A nanobody interface with a Paenibacillus ASCH domain-containing protein

The starting design is a 112-residue nanobody, modelled against the edge strands, loops and one helix of an ASCH domain-containing protein from Paenibacillus. All structures and outcomes here are computed predictions, unverified by experiment.

Target sequence: MKIGDKVYLKAVGNMARGRKELLIKESEITKIGRKYFEVGGGSKPIKFFIENLKQENGGYAANWELYNSKQEIFDEEEFKQLLRDIRSKFNTYGVVNLTLEQLKRISEIINE

Starting nanobody: EVQLVESGGGLVQAGGSLRLSCVASGITFSIDRAAWYRQPPGNERDWVATIFHSRTFYADSVKGRFTVSRDNAKNTLYLQMNSLEPEDTATYYCWDIRLDIWGQGTLVTVSS

The two are predicted to dock like this:
């Protein structure tokens, strides 16, 4: 980790509330301390704990999550969406809207 | 489900080296945000190192002697420990930060 390294920020919590789309900010590491590093420097730098990579936000909930690339953010969102969609197929009040053939295929994939 | 298993601990003479492994099973993403911690006998768990993709951070006490690396093909995180000192005696744990999952630990004993 060195000053000038590019990083990506995804808005979370209050910063994301009310937005229809992901808010992604490209930034860079501007300072590296003992317990924290800082990202961005133009207006207000954002601090992250070195030990767990979470934003230090003065005791308040984080507004930003740290990522290495935009693709990492998109992959995580796709994973969440797919998982949500798959779970909905099994969440129909005790009735599974899948055929035996479909369940066999799912079982084969999961047990590979 | 998802499990982390550390290995490679043991008894070593001061000045020696060990390489610890942390193998992840059942994960859906690579180990790209992780940390090593250690707990000396009778003491609290201390931070050793953090990895964020290709970027690494080290506690002052291990900097220059320990190196974190990973092998994505094997879903394995490594801790190479060189120039070991008796003060390095501890149970070493890996932590997947994304999943908030800890391994069981592997004991390292450094004799003088």
């Amino acid at each position: 980790m060195k000053i000038g390294d590019k990083v990506y920020l995804k808005a979370v919590g209050n910063m994301a509330r009310g937005r229809k789309e992901l808010l992604i900010k490209e930034s860079e590491i501007t300072k590296i301390g003992r317990k924290y590093f800082e990202v961005g420097g133009g207006s207000k730098p954002i601090k992250f704990f070195i030990e767990n990579l979470k934003q230090e936000n003065g005791g308040y909930a984080a507004n930003w999550e740290l990522y290495n690339s935009k693709q990492e953010i998109f992959d995580e969102e796709e994973f969440k969406q797919l998982l949500r969609d798959i779970r909905s197929k099994f969440n129909t009040y005790g009735v599974v809207n899948l055929t035996l053939e479909q369940l066999k295929r799912i079982s084969e994939i999961i047990n590979e | 489900e998802v499990q982390l298993v550390e290995s490679g601990g043991g008894l070593v003479q001061a000045g020696g080296s060990l390489r610890l492994s942390c193998v992840a099973s059942g994960i859906t993403f690579s180990i790209d945000r992780a940390a090593w911690y250690r707990q000396p006998p009778g003491n609290e768990r201390d931070w050793v190192a953090t990895i964020f993709h290709s970027r690494t951070f080290y506690a002052d006490s291990v900097k220059g002697r320990f190196t974190v690396s990973r092998d994505n093909a094997k879903n394995t995180l490594y801790l190479q420990m060189n120039s070991l000192e008796p003060e390095d005696t501890a149970t070493y744990y890996c932590w997947d930060i994304r999943l908030d999952i800890w391994g069981q630990g592997t004991l390292v004993t450094v004799s003088s």

Numbering is sequential along each chain, not by an antibody scheme. In CDR1, binder Phe29 rests against target Glu76 and Phe79, while binder Arg33 forms a salt bridge with target Glu72. In CDR2, binder Phe52 lies against target Leu53, Leu66, Tyr67 and Asn68. Framework Trp47 of the binder meets target Ile50 and Glu51, and in CDR3, binder Trp95 and Ile97 meet target Asn52. Mutations always refer to the binder, and each mutant is built on the running best, initially this design.

1. The Ala35→Asn mutant is predicted to fall far short of the running best in binding. Ala35, in CDR1, only grazes target Glu51, and the mutant cannot be placed reliably. The larger, polar asparagine may not fit there, although so slight a contact explains little.

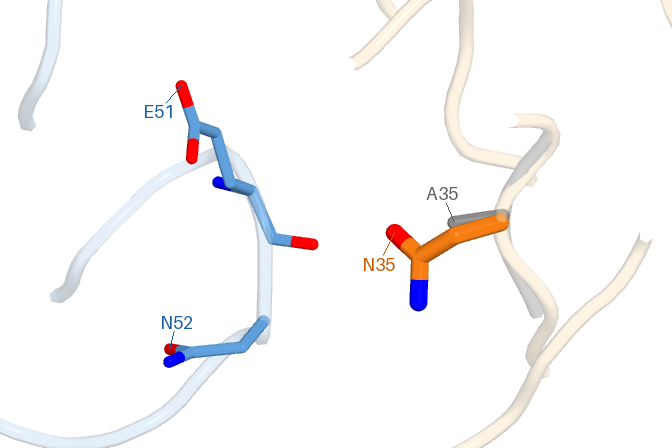
Ala35→Asn laid onto the earlier design's pose near target Glu51 and Asn52, with the old side chain gray, the new one orange and target residues blue. Dashes in these pictures mark polar contacts in a single prediction; a bond that most other predictions lack is treated as absent in the text.

2. The point about Asp32→Ser is that it leaves the predicted interaction essentially as it was. The CDR1 aspartate sits close to the like charge of target Glu72, which serine only brushes. Removing a possible repulsion is apparently not enough, and the mutation is not kept.

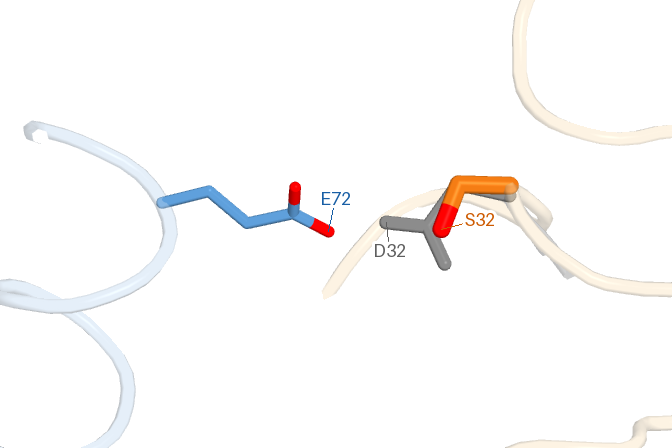
Asp32→Ser beside target Glu72.

3. Judged against the running best, the Ala35→Gly/Phe52→Ile/Arg98→Ser mutant has a far looser predicted hold, with no dependable pose. It gives up the aromatic ring lying against target Leu53, Leu66 and Tyr67, along with the salt bridges from CDR3 Arg98 to target Glu72 and Glu76. Either loss, or the flexibility of glycine, could be responsible.

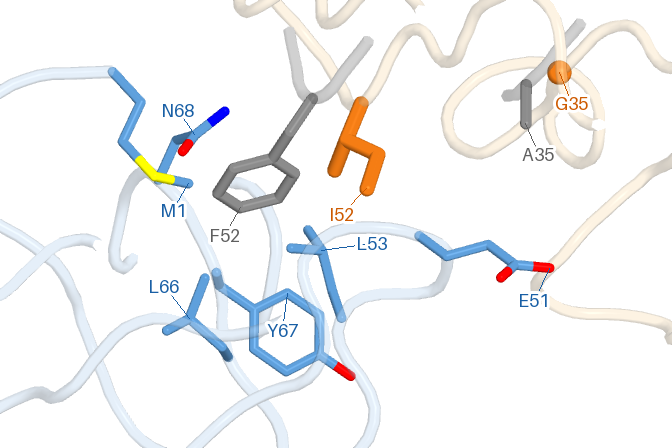
Phe52→Ile and Ala35→Gly with target Met1, Glu51, Leu53, Leu66, Tyr67 and Asn68.

4. After Ile97→Arg, predicted affinity improves, and this mutant becomes the running best. The isoleucine touches target Asn52 and Leu53, whereas the arginine lies along target Lys54. Elsewhere, binder Arg33 gains salt bridges to target Glu65 and Glu76, and binder Tyr37 hydrogen-bonds to target Glu51. The benefit may therefore come partly from the binder settling differently on this acidic surface.

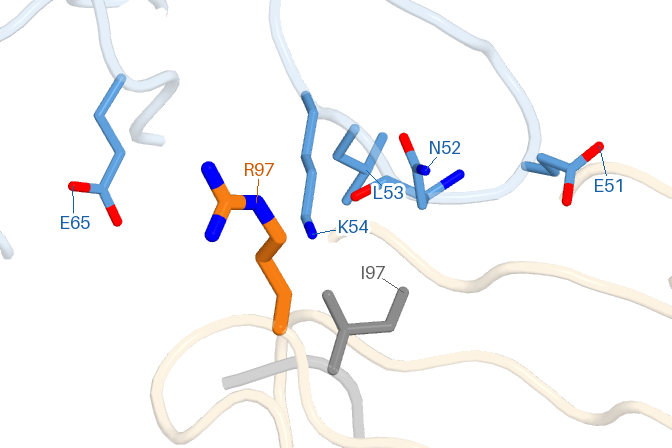
Ile97→Arg with target Glu51, Asn52, Leu53, Lys54 and Glu65.

5. The binder is modified by Arg33→Gln, and its predicted affinity falls sharply. Arg33 pairs with target Glu65, Glu72 and Glu76, lies against target Leu53 and Tyr67, and hydrogen-bonds to the backbone of target Leu66. Glutamine is shorter and uncharged, probably unable to sustain this network, and the model finds no convincing placement.

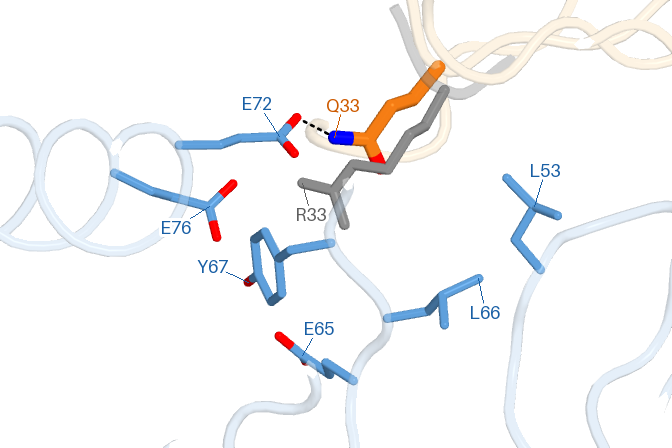
Arg33→Gln with target Leu53, Glu65, Leu66, Tyr67, Glu72 and Glu76.

6. Arg55→Ser is probably indistinguishable from the running best in modelled binding. This CDR2 arginine touches target Met1, pairs with target Asp5 and hydrogen-bonds to target Asn68. Serine keeps only the Met1 contact but adds a hydrogen bond to that residue's backbone. The salt bridge thus appears dispensable, though the running best stands.

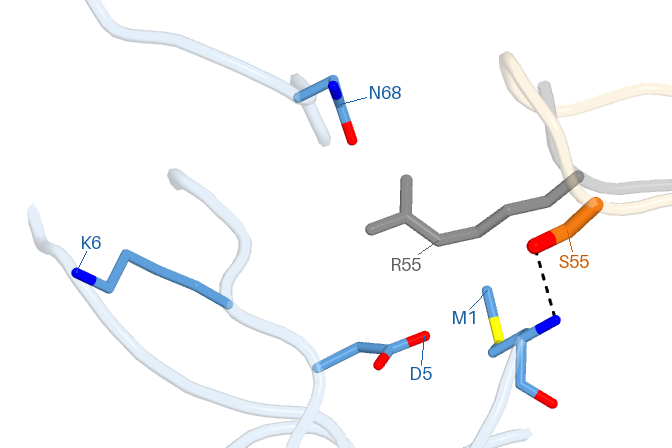
Arg55→Ser with target Met1, Asp5, Lys6 and Asn68.

7. The Arg55→Ile mutant is predicted to underperform the running best by a wide margin. Isoleucine touches target Met1 and Asp5 without arginine's polar bonds, and the salt bridge from binder Arg33 to target Glu65 is among the contacts lost elsewhere. Since serine is tolerated, the position seems to need hydrogen bonding more than charge.

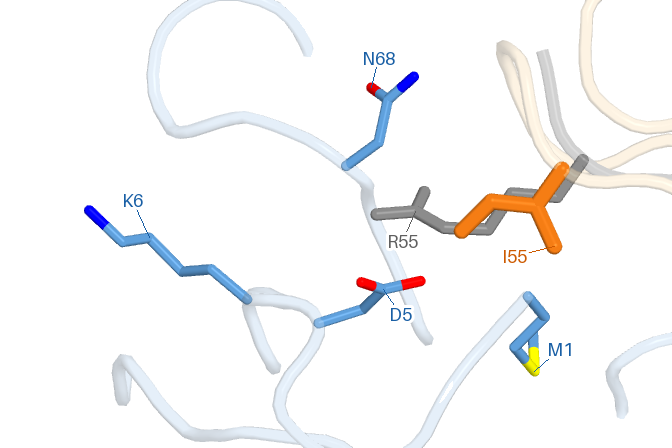
Arg55→Ile with target Met1, Asp5, Lys6 and Asn68.

8. What matters about Ile27→Trp/Phe29→Asn/Arg33→Tyr is that it greatly weakens the predicted interaction. Within CDR1, Trp27 preserves the contact with target Phe79, but Asn29 hardly reaches that residue and abandons target Asp75 and Glu76. Tyr33 hydrogen-bonds to target Glu72 and the backbone of target Asn68, yet cannot form arginine's salt bridges. Lost charge pairing and lost nonpolar cover are both plausible causes.

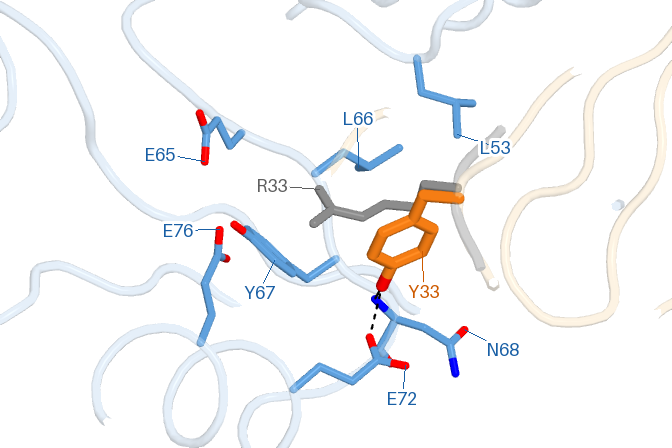
Arg33→Tyr with target Leu53, Glu65, Leu66, Tyr67, Asn68, Glu72 and Glu76.

9. Compared with the running best, the Phe29→Leu/Arg33→Gln/Arg55→Ser mutant has a much looser modelled grip and no trustworthy pose. Gln33 alone has this effect in mutant 5, so losing the arginine's bridges to the target glutamates is a sufficient explanation. The result says little about Leu29.

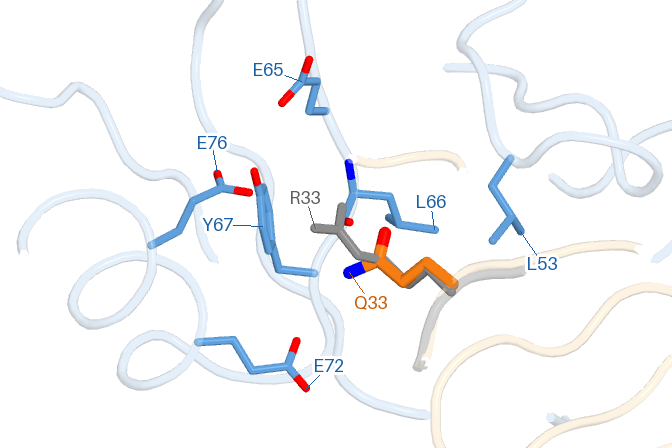
Arg33→Gln from the triple mutant, with target Leu53, Glu65, Leu66, Tyr67, Glu72 and Glu76.

10. Following Ser54→Asp/Leu99→Arg/Asp100→Asn, predicted affinity is greatly reduced, and the pose becomes uncertain. Binder Ser54 (CDR2) and Leu99 (CDR3) make no lasting target contact, but binder Asp100 forms a salt bridge with target Lys54. Neutralizing that aspartate while adding a positive neighbour could disfavor the approach to the lysine, though the mutations are not separated here.

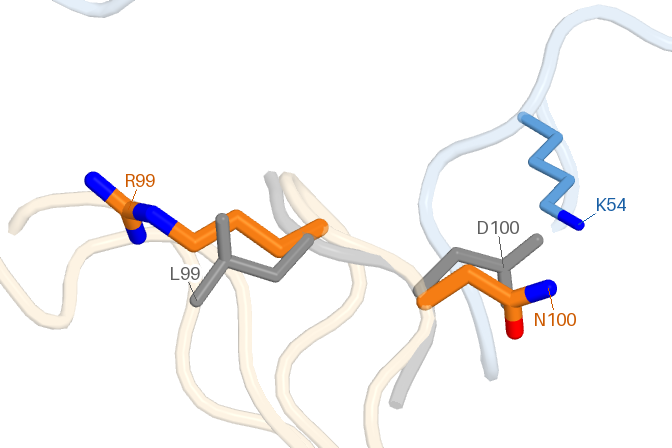
Asp100→Asn and Leu99→Arg laid onto the earlier design's pose near target Lys54.

11. With Phe29→Leu/Asp32→Asn/Arg55→Ser, predicted affinity rises, and all three mutations pass into the new running best. Leu29 still covers target Glu76 and Phe79, and Ser55 again bonds to the backbone of target Met1. Asn32 replaces the like-charge approach to target Glu72 with a hydrogen bond, while binder Arg98 loses its salt bridges. The new bond at position 32 is an attractive explanation, but no mutant isolates it.

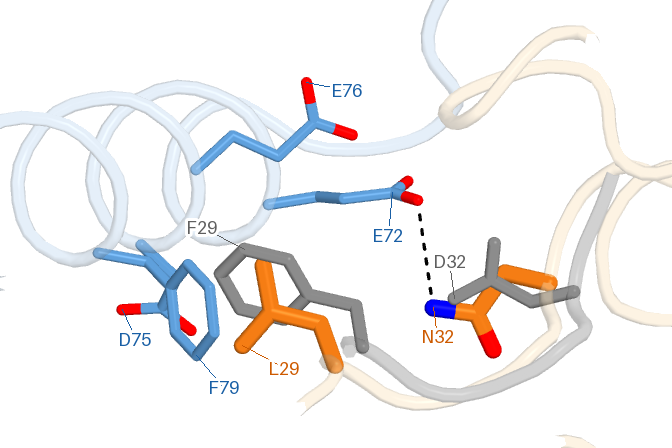
Phe29→Leu and Asp32→Asn with target Glu72, Asp75, Glu76 and Phe79.

12. Ser54→Asp probably matches the running best in computed binding and is not retained. Neither side chain makes steady contact with the target. This suggests that the CDR3 mutations account for the decline of mutant 10, although the background now differs.

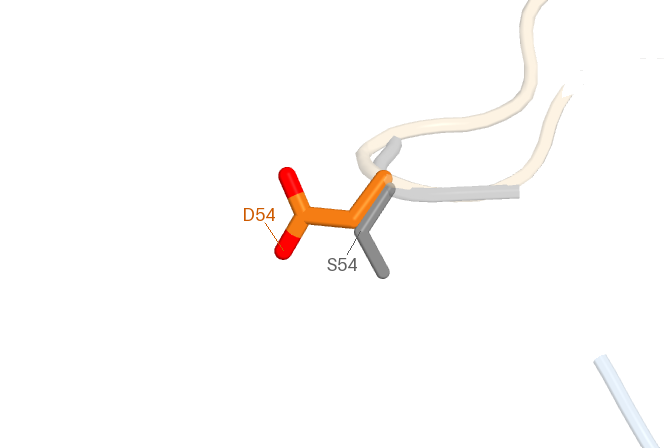
Ser54→Asp, with no target residue close enough to be drawn.

13. The Phe52→Val mutant is expected to bind far less well than the running best. The phenylalanine spans target Met1, Leu53, Leu66, Tyr67 and Asn68, and with valine no reliable pose emerges. A small branched side chain probably cannot fill this largely nonpolar patch, which may also apply to the isoleucine of mutant 3.

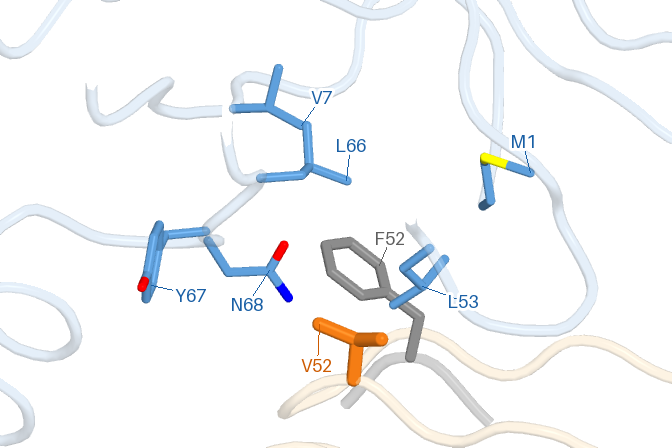
Phe52→Val with target Met1, Val7, Leu53, Leu66, Tyr67 and Asn68.

14. The effect of Arg97→Leu is to weaken the predicted interaction. In the running best, Arg97 lies along target Leu53 and Lys54 and forms a salt bridge with target Glu65. Leucine reverts to the contacts of the original isoleucine, target Asn52 and Leu53. Binder Arg33 also loses target Glu65, and binder Asn32 loses target Glu72. Both aliphatic residues trail arginine, suggesting that its reach and charge matter.

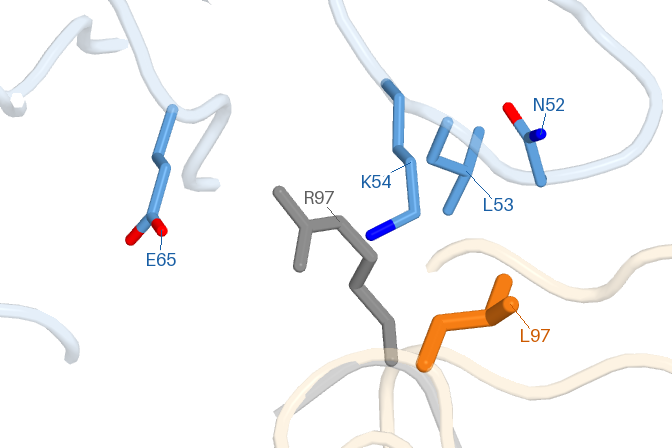
Arg97→Leu with target Asn52, Leu53, Lys54 and Glu65.

15. Set against the running best, the Asp100→Thr mutant has a far looser predicted hold. The salt bridge to target Lys54 disappears, and threonine makes no steady contact in its place. The links from binder Asn32 to target Glu72 and from binder Arg33 to target Glu65 also go. As in mutant 10, the negative charge seems to help anchor CDR3.

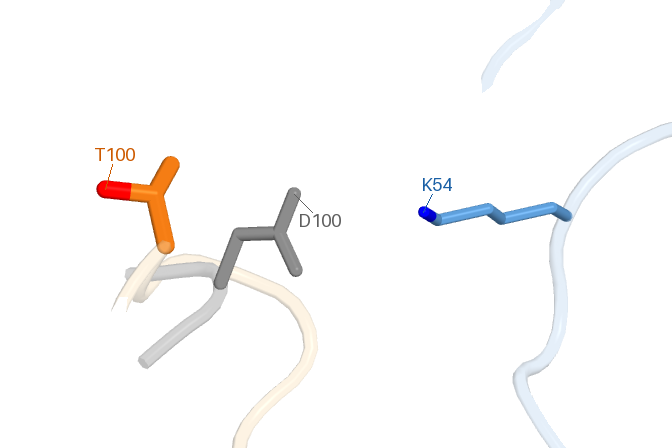
Asp100→Thr near target Lys54.

16. After Arg33→Tyr/Phe52→Ile/Phe57→Val, predicted affinity drops steeply, and the binder cannot be positioned with confidence. The mutant removes the arginine serving the target's glutamates, the ring over target Leu53 and Tyr67, and the CDR2 ring against target Met1 and Ile50. Other substitutions at 33 and 52 are damaging alone, so the role of Phe57 remains unresolved.

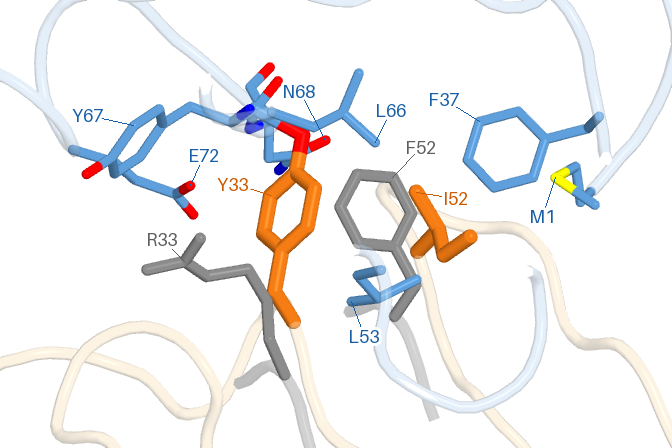
Arg33→Tyr and Phe52→Ile with target Met1, Phe37, Leu53, Leu66, Tyr67, Asn68 and Glu72.

The best design overall is mutant 11, which carries Phe29→Leu/Asp32→Asn/Arg55→Ser/Ile97→Arg. It is predicted to bind better than the start, with moderate confidence in its interface.

Final nanobody: EVQLVESGGGLVQAGGSLRLSCVASGITLSINRAAWYRQPPGNERDWVATIFHSSTFYADSVKGRFTVSRDNAKNTLYLQMNSLEPEDTATYYCWDRRLDIWGQGTLVTVSS

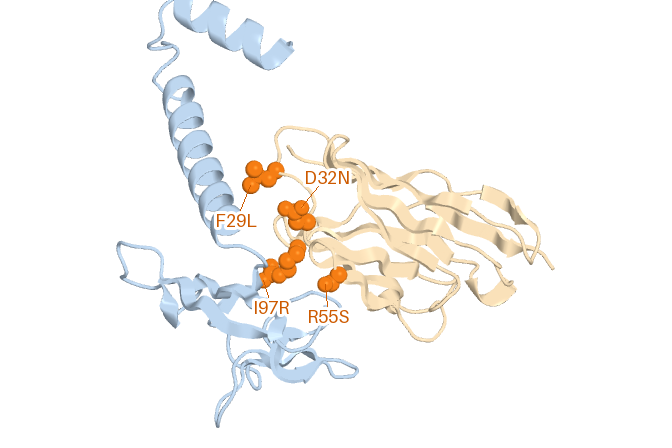
The final complex, with the target pale blue, the binder pale orange and side chains that differ from the start shown as orange spheres.

Against this target, the predictions favor complementary charges around an aromatic contact. Binder position 33 calls for arginine, facing target Glu65, Glu72 and Glu76, and position 52 for a large ring such as phenylalanine, over target Leu53, Leu66 and Tyr67. In CDR3, arginine at 97 and aspartate at 100 suit target Glu65 and Lys54, respectively. Leucine at 29 and asparagine at 32 are favored, but only as tested together with serine at 55. Position 55 accepts either arginine or serine, and position 54 either serine or aspartate. The predictions argue against removing the charges at 33, 97 or 100, shrinking Phe52, or placing isoleucine at 55 or asparagine at 35.